# Fitting a nanobody to the loop, strands and helix of a YheE family protein

This site on a YheE family protein from Bacillales poses a problem of mixed chemistry. Its loops expose aromatic rings among polar groups, its strands offer backbone hydrogen bonds, and a helical stretch sets leucines beside acidic side chains. A binder has to cover the greasy surfaces while compensating any polar group it takes out of water.

The target sequence is: MLTNFNIEKILFKNQFSERYQFVLDVKGNEFKGLYHNGEITWFNPQPLNYLEEKHLDKVESNVHKKMKKHLVN

The starting nanobody (VHH) is: ELQLVESGGGLVQAGGSLTVSCAASGFSISSTTMGWSRQAPGKERELVAMIYPDGRTDYADTVEGRFTISRDNAKNTLYLQMNSLKPEDTAMYYCVAFLKERGKTKPVRYAYWGQGTQVTVSG

Modelled complex:
Amino acid sequence: MLTNFNIEKILFKNQFSERYQFVLDVKGNEFKGLYHNGEITWFNPQPLNYLEEKHLDKVESNVHKKMKKHLVN
Amino acid sequence: ELQLVESGGGLVQAGGSLTVSCAASGFSISSTTMGWSRQAPGKERELVAMIYPDGRTDYADTVEGRFTISRDNAKNTLYLQMNSLKPEDTAMYYCVAFLKERGKTKPVRYAYWGQGTQVTVSG
Repeated sequence: MLTNFNIEKILFKNQFSERYQFVLDVKGNEFKGLYHNGEITWFNPQPLNYLEEKHLDKVESNVHKKMKKHLVN
Repeated sequence: ELQLVESGGGLVQAGGSLTVSCAASGFSISSTTMGWSRQAPGKERELVAMIYPDGRTDYADTVEGRFTISRDNAKNTLYLQMNSLKPEDTAMYYCVAFLKERGKTKPVRYAYWGQGTQVTVSG
């Protein structure tokens, strides 16, 4: 399970490219990424270099859940 | 293979203009969301401009009206025209590509950056 999920900033607010930059921890590693139109894009270091594909799928599912909750509220 | 090589940085006086370039290889920029980010000393990296495959563009508020992102698909090269430069525009400028891992059951999207080109605005 991921921990310390947080939205660091909103990029290109109110434009087509509006993206949420987020940060989280998994297994003692910090990962950052962008959330846009239901899509996750990872920065370096990329989680796939540290996590198996199945574990990354669960992490991405949790990011979607947290972002949906944020965007609704 | 995959490569982003920035060039065109340098020293320019405040109020001046400069164009930086990014030569891409290993993928086609015409079908890729591309952008420019910058990092000033002691600060976080900032995405300042984006261009989409269909040609739409977006800009950070700090550069809107002064910077223009463009591309030459035939040369596979991305550009950032910077006008009315200010000392606070001083930074390392990075080309960024938003790519997908290939050959995976489920694609994983990632941002790929070049090595950067230094822009220094004096005055």

All structures and binding outcomes here are computed, and none is measured. Residues are numbered sequentially along each chain, without an antibody scheme. Each step is made on the running best and compared with it, and its substitutions carry forward only if it ranks higher.

## CDR2 and the middle of CDR3

Step 1 makes Y52D and D58I in the binder's CDR2, and the ranking hardly moves. Binder Y52 lies against target F16 and S17 and hydrogen-bonds to S17 and R19, whereas the short aspartate has no lasting contact. Isoleucine at 58 touches target F12, Q15 and S17 but cannot make the hydrogen bond from D58 to the S17 backbone. The contacts do not explain why these losses cost so little. The starting design stays.

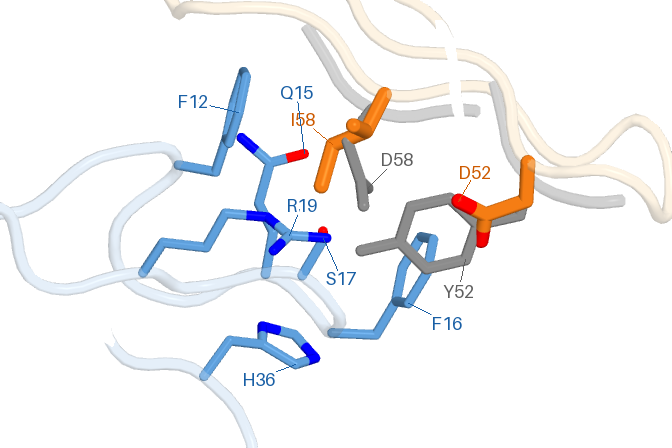
Y52D and D58I beside target F12, Q15, F16, S17 and R19, with old side chains gray, new ones orange and target residues blue. The close-ups each come from a single predicted structure, whose polar contacts are dashed; the description keeps to bonds found in a majority of the models.

Step 2 introduces G103A and K106R in CDR3, and the design is predicted to bind better. Where glycine has no stable contact, the alanine methyl rests on target L48 and E53. Binder K106 only grazes target E53 and D57, but arginine forms salt bridges with D57 and E60 and a backbone hydrogen bond to E53. Its broad guanidinium group is well suited to spanning neighboring carboxylates on a helix. Binder T105 also settles against E53. Either substitution could supply the gain, and both enter the running best.

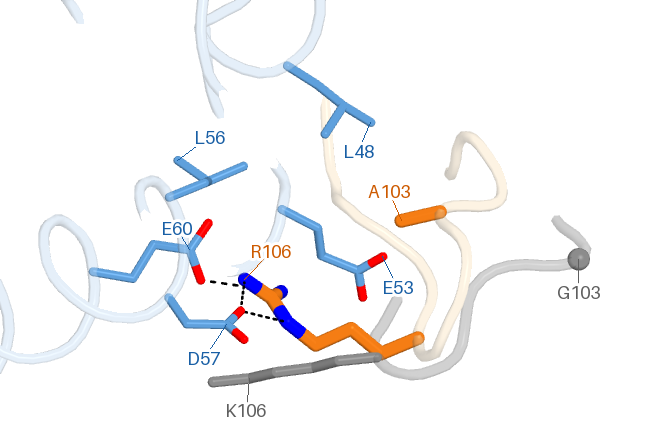
G103A and K106R with target L48, E53, L56, D57 and E60.

With D58N in CDR2 and V108L in CDR3, step 3 ranks lower. Asparagine touches the same target loop residues and hydrogen-bonds to Q15 and S17, but lacks the bonds that D58 now makes to the backbone of F16 and S17. A carboxylate is generally the better partner for backbone NH groups. Leucine at 108 keeps valine's target partners, L48 and L56, although binder A103 slips off L48. Either change may be responsible, and neither is kept.

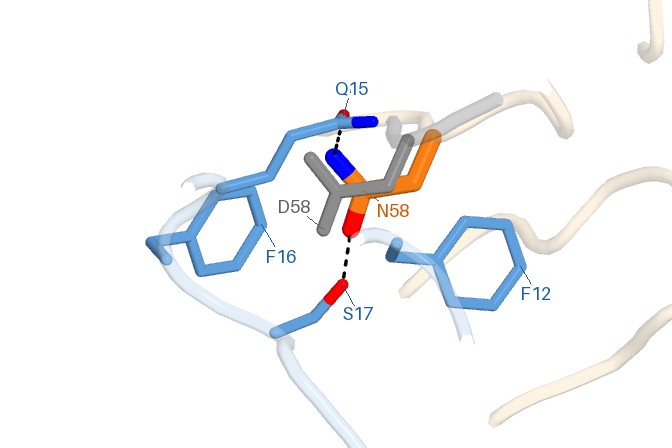
D58N next to target F12, Q15, F16 and S17.

Step 4 pairs Y52D with K104P in CDR3, and the modelled interaction gets stronger. Position 52 again gives up its contacts with target F16, S17 and R19, while binder F98 gains one with R19. Proline at 104 trades lysine's backbone hydrogen bond to target E53 for packing against that residue. It may also stiffen CDR3 in a useful shape, but this step cannot separate the two substitutions. Both carry forward.

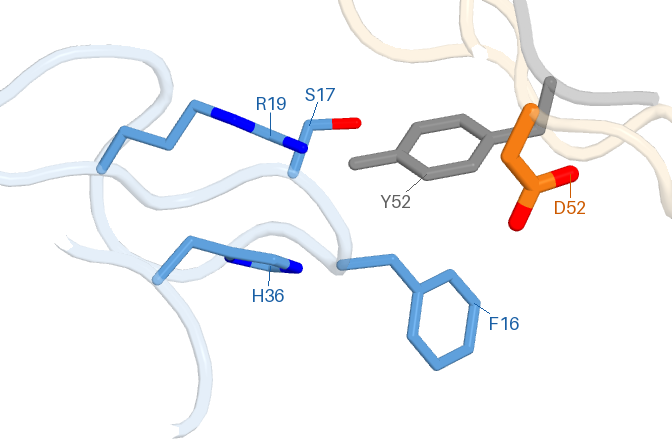
Y52D near target F16, S17, R19 and H36.

Step 5 makes a single CDR3 substitution, E101R, which is computed to be favorable. Glutamate only brushes target Q46 and L48. Arginine hydrogen-bonds to Q46 and N49 and lies against L48, so its length and hydrogen-bond donors probably account for the gain. Reversing a negative charge near an acidic helix may help too. R101 joins the running best.

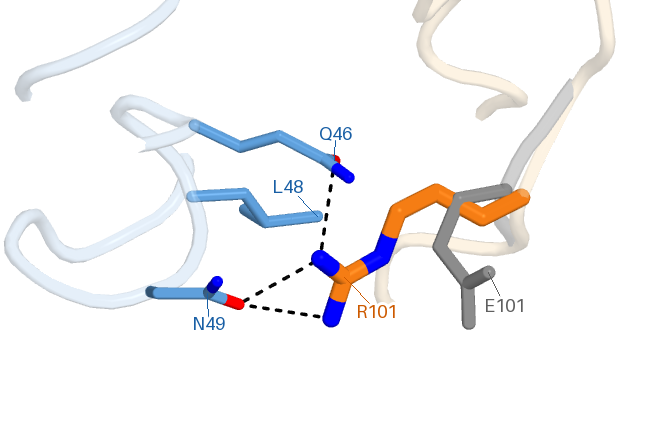
E101R with target Q46, L48 and N49.

Step 6 combines R101G and R106Y and ranks far lower. Glycine removes all that R101 does at target Q46, L48 and N49. Tyrosine at 106 abandons the salt bridges to target D57 and E60 and lies on S61 and H64 instead. Binder R102 picks up salt bridges with target E53 and D57, apparently without making up the difference. The running best keeps R101 and R106.

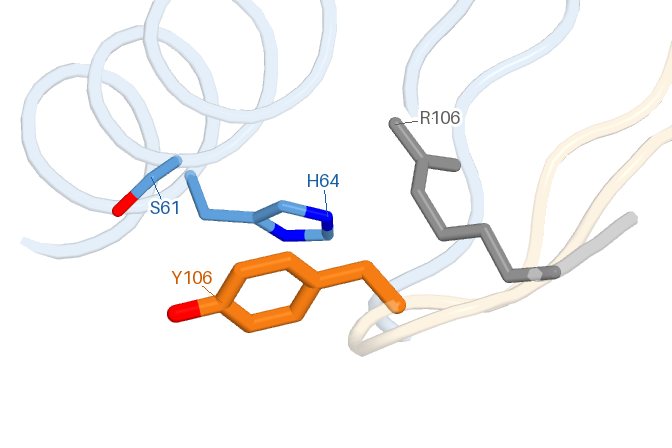
R106Y near target S61 and H64, with the old binder laid onto the new pose.

## The strand pairing and its surroundings

Step 7 brings R56I in CDR2 and V108I in CDR3, leaving predicted binding about the same. Isoleucine at 56 touches target F16 as arginine does, which suggests that this contact needs hydrocarbon more than charge. At 108, the larger side chain still meets target L48 and L56. Binder D52 gains a contact with F16, and A103 loses one with L48. Neither substitution is adopted.

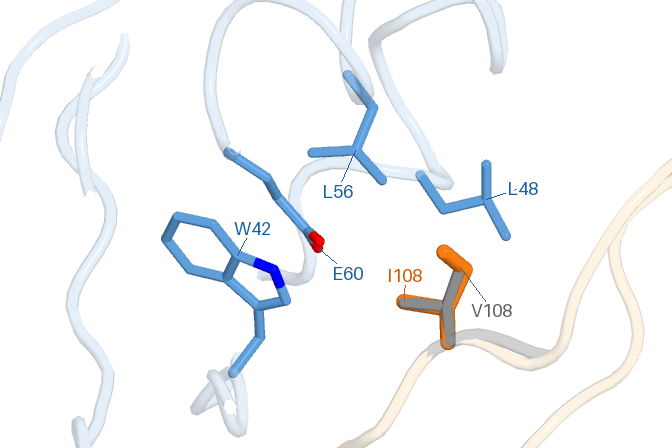
V108I among target W42, L48, L56 and E60.

In step 8, Y59A in CDR2 and R109E in CDR3 are together computed to be neutral. Both positions keep their main-chain hydrogen bonds, 59 to target Q15 and 109 to target W42. Glutamate replaces a salt bridge to target E39 with an encounter between like charges, though it adds a hydrogen bond to T41. The tolerance suggests that backbone matters more than side chain at these positions. The running best is unchanged.

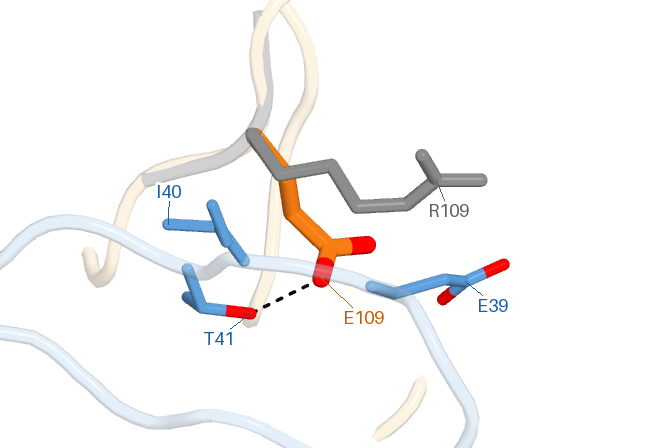
R109E beside target E39, I40 and T41.

Step 9 tries R109N and A111T in CDR3 and ranks about level with the running best. Asparagine loses the salt bridge to target E39 but finds a hydrogen bond to the I40 backbone. Threonine, like alanine, sits against target F43. Both positions still pair with the backbone of target W42, as neighboring strands do, which may be why so little changes. The pair is set aside.

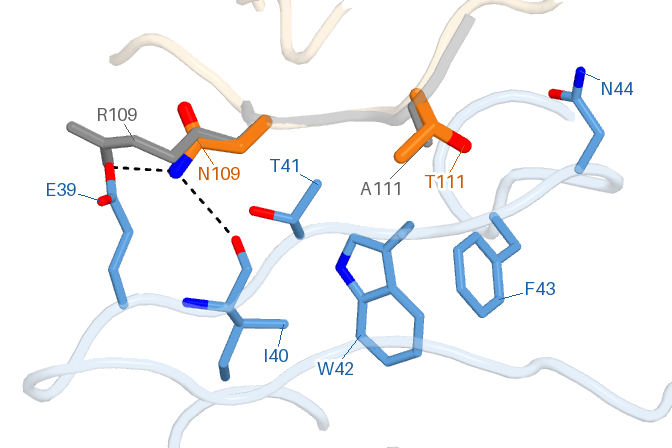
R109N and A111T along target E39, I40, T41, W42 and F43.

Step 10, S28T in CDR1 with R109P, makes no clear difference to the modelled interaction. Neither residue at 28 engages the target steadily. Proline rests on target E39 and T41 and preserves the backbone bond to W42. Because proline has no backbone NH, that bond presumably uses its carbonyl oxygen. Binder A103 loses its contact with target L48, and R106 its backbone bond to E53, at no evident net cost. Neither substitution carries forward.

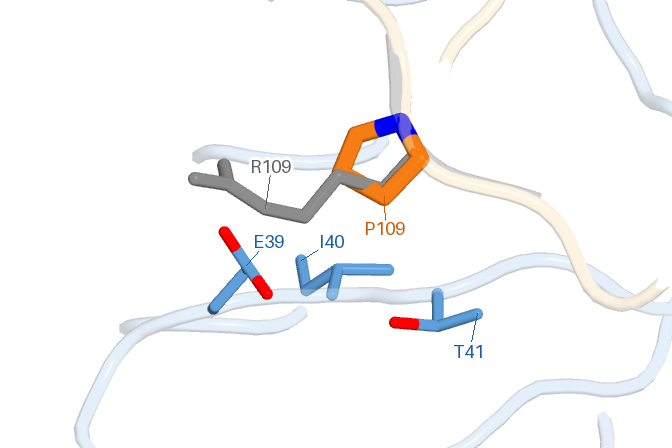
R109P against target E39, I40 and T41.

## The aromatic loop and the strand face

Step 11 makes R56K in CDR2 and F98V in CDR3, and the design is predicted to bind worse. Lysine keeps the positive charge but does not hold the contact with target F16. The ring of binder F98 spans target R19, L34 and T41, while the smaller valine reaches only T41. Binder M50 also loses touch with target S17. Reduced packing at either substituted position could explain the drop, and both changes are discarded.

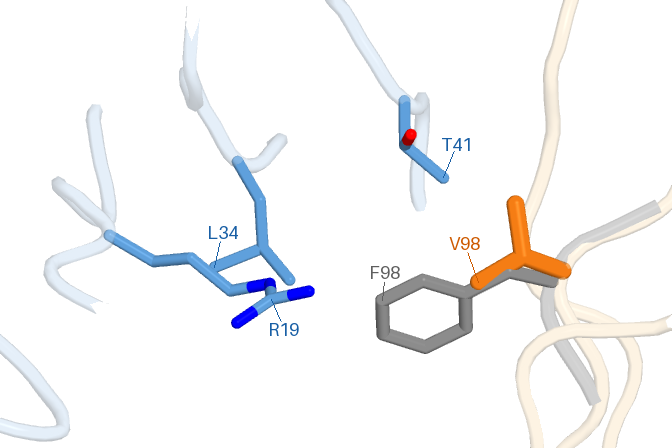
F98V facing target R19, L34 and T41.

D58I alone is step 12, and the modelled interaction gets much weaker. Aspartate hydrogen-bonds to the backbone of target F16 and S17 and to the S17 side chain. Isoleucine still touches F12 and S17 but offers those polar groups no partner, the likely source of the penalty. Contacts shift elsewhere too, with binder F98 leaving target R19 and R101 losing its bond to Q46. D58 stays.

The same substitution appears in step 1 with no net cost. Y52D may offset it there, or D58 may matter more once its hydrogen bonding has grown. A neutral pair does not show that each member is harmless.

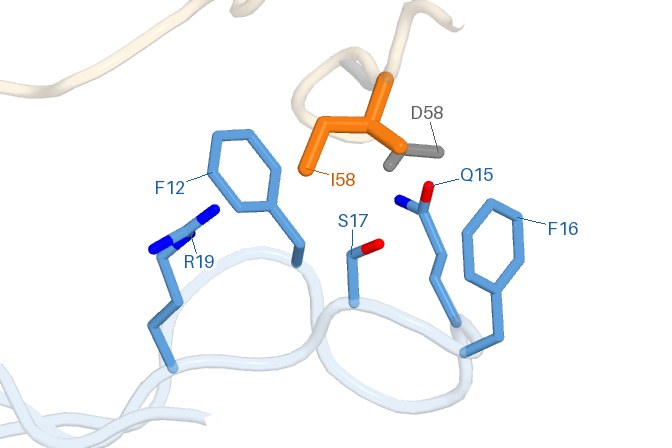
D58I with target F12, Q15, F16, S17 and R19.

Step 13 joins M50V in CDR2 with R101Y and is computed to be unfavorable. Methionine stretches across target F12, S17 and R19, whereas valine touches only F12. Tyrosine at 101 keeps the contact with target L48 but loses the hydrogen bonds to Q46 and N49, and binder A103 comes away from L48. This fits the value of arginine seen in step 5, though M50V may share the cost. Neither is retained.

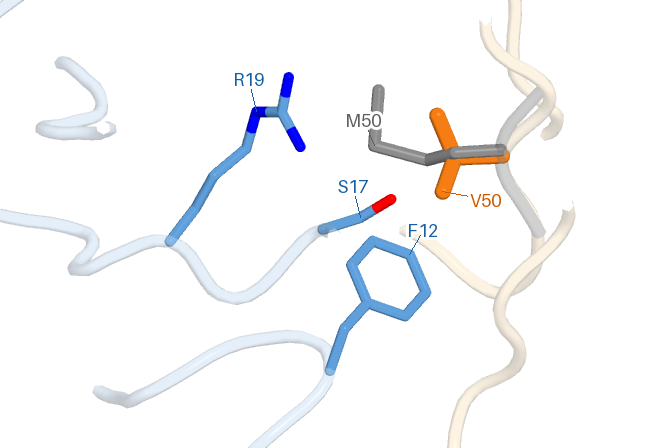
M50V beside target F12, S17 and R19.

## CDR3 along the helix, and positions across the site

Step 14 tests R106Y by itself, and the design ranks lower. Tyrosine again lies on target S61 and H64, with no charge to offer D57 and E60. Binder R101 moves over to E60, giving up Q46 and N49, and framework R45 loses its backbone bond to target K9. Aromatic packing seems a poor replacement for the salt bridges, and R106 stays. The larger fall in step 6 suggests that R101G carries a cost of its own.

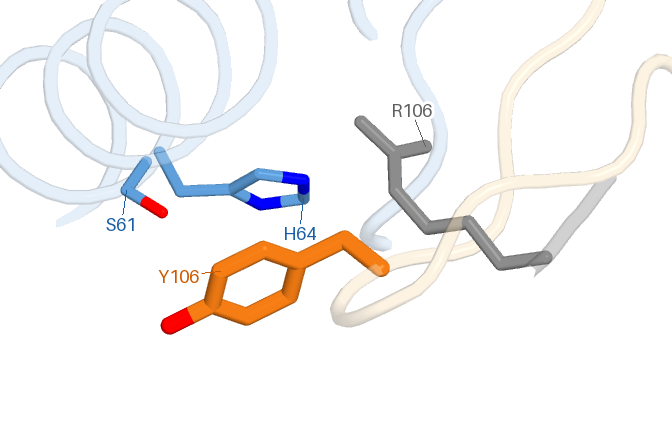
R106Y with target S61 and H64, the old binder superimposed on the new pose.

P104L and R109E, in step 15, weaken the modelled interaction. Leucine touches target D57 as well as E53, and glutamate again sits close to the like charge of target E39. Binder R101 once more trades Q46 and N49 for E60. Since R109E is tolerated in step 8, a CDR3 rearrangement caused by leucine is a plausible explanation, though no variant isolates it. Both substitutions are dropped.

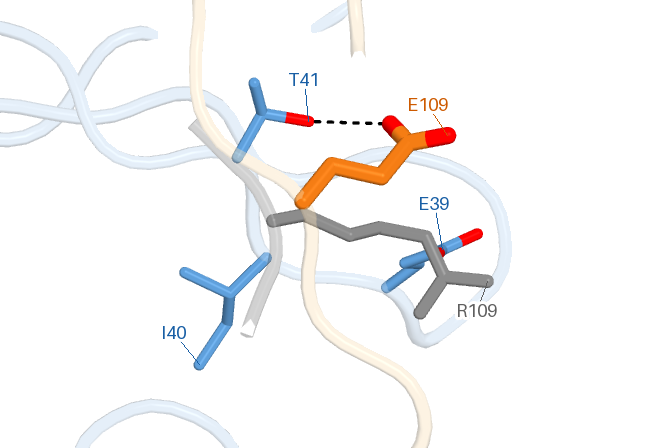
R109E alongside target E39, I40 and T41.

Step 16 combines M50V with R102E in CDR3, and predicted binding is essentially unchanged. Valine again keeps only target F12. Binder R102 has just a glancing contact with target L48, so little is lost when glutamate makes none. The tolerance of M50V here points toward R101Y as the likelier cause of the decline in step 13. The running best stands.

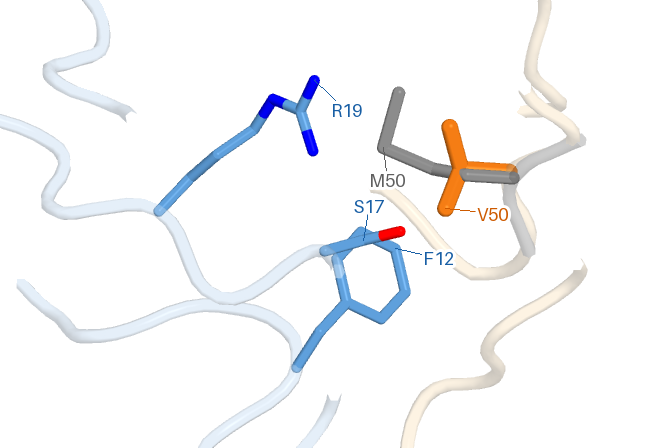
M50V near target F12, S17 and R19.

Step 17 makes F98M and P104A and ranks about the same. Methionine loses target R19 and T41 but holds L34, which valine fails to reach in step 11, so L34 may be the more important partner. Alanine restores a backbone NH at 104 and makes a backbone hydrogen bond to target E53, while binder R106 loses its own bond to that residue. Proline therefore seems not to be essential. Neither substitution is kept.

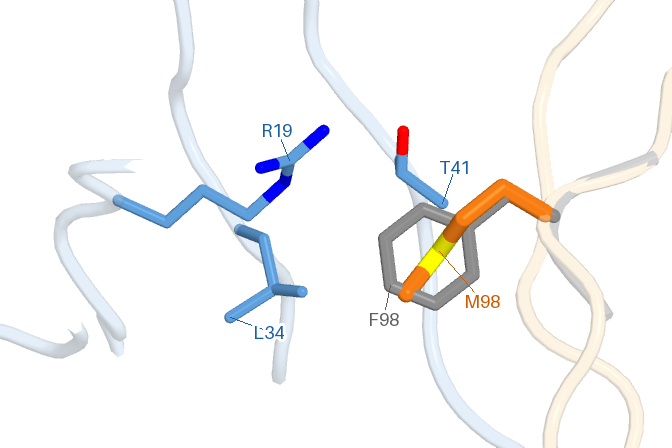
F98M with target R19, L34 and T41.

## The whole interface

The overall best is the design from step 5, carrying Y52D, E101R, G103A, K104P and K106R. It is predicted to bind far better than the start, and its interface is modelled with confidence.

Its sequence is: ELQLVESGGGLVQAGGSLTVSCAASGFSISSTTMGWSRQAPGKERELVAMIDPDGRTDYADTVEGRFTISRDNAKNTLYLQMNSLKPEDTAMYYCVAFLKRRAPTRPVRYAYWGQGTQVTVSG

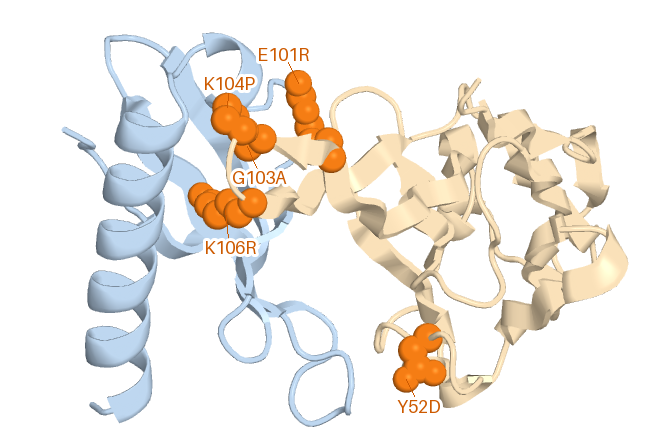
The final complex, with the target pale blue, the binder pale orange and the side chains that differ from the start as orange spheres.

The predictions favor a binder with well-matched polar groups on both sides of the site. At the target's aromatic loop, they favor aspartate at binder position 58, accepting hydrogen bonds from F16 and S17. On the helical side, they favor arginine at 101 for target Q46 and N49, and arginine at 106 for D57 and E60. Compact residues at 103 and 104 appear to suit the surface around target L48 and E53.

Between these anchors, binder positions 109 and 111 pair with the backbone of target W42, and 109 accepts very different side chains. Nonpolar contacts complete the fit: a large side chain at binder 98 reaches target L34, position 56 covers F16, valine or isoleucine at 108 meets L48 and L56, and framework L47 and W113 rest on target L11 and F43, respectively.

The predictions most clearly disfavor isoleucine at 58, tyrosine at 106 and the loss of arginine at 101. With less certainty, because each is tested only in a pair, they also argue against asparagine at 58, lysine at 56, valine at 98, and leucine at 104 or 108.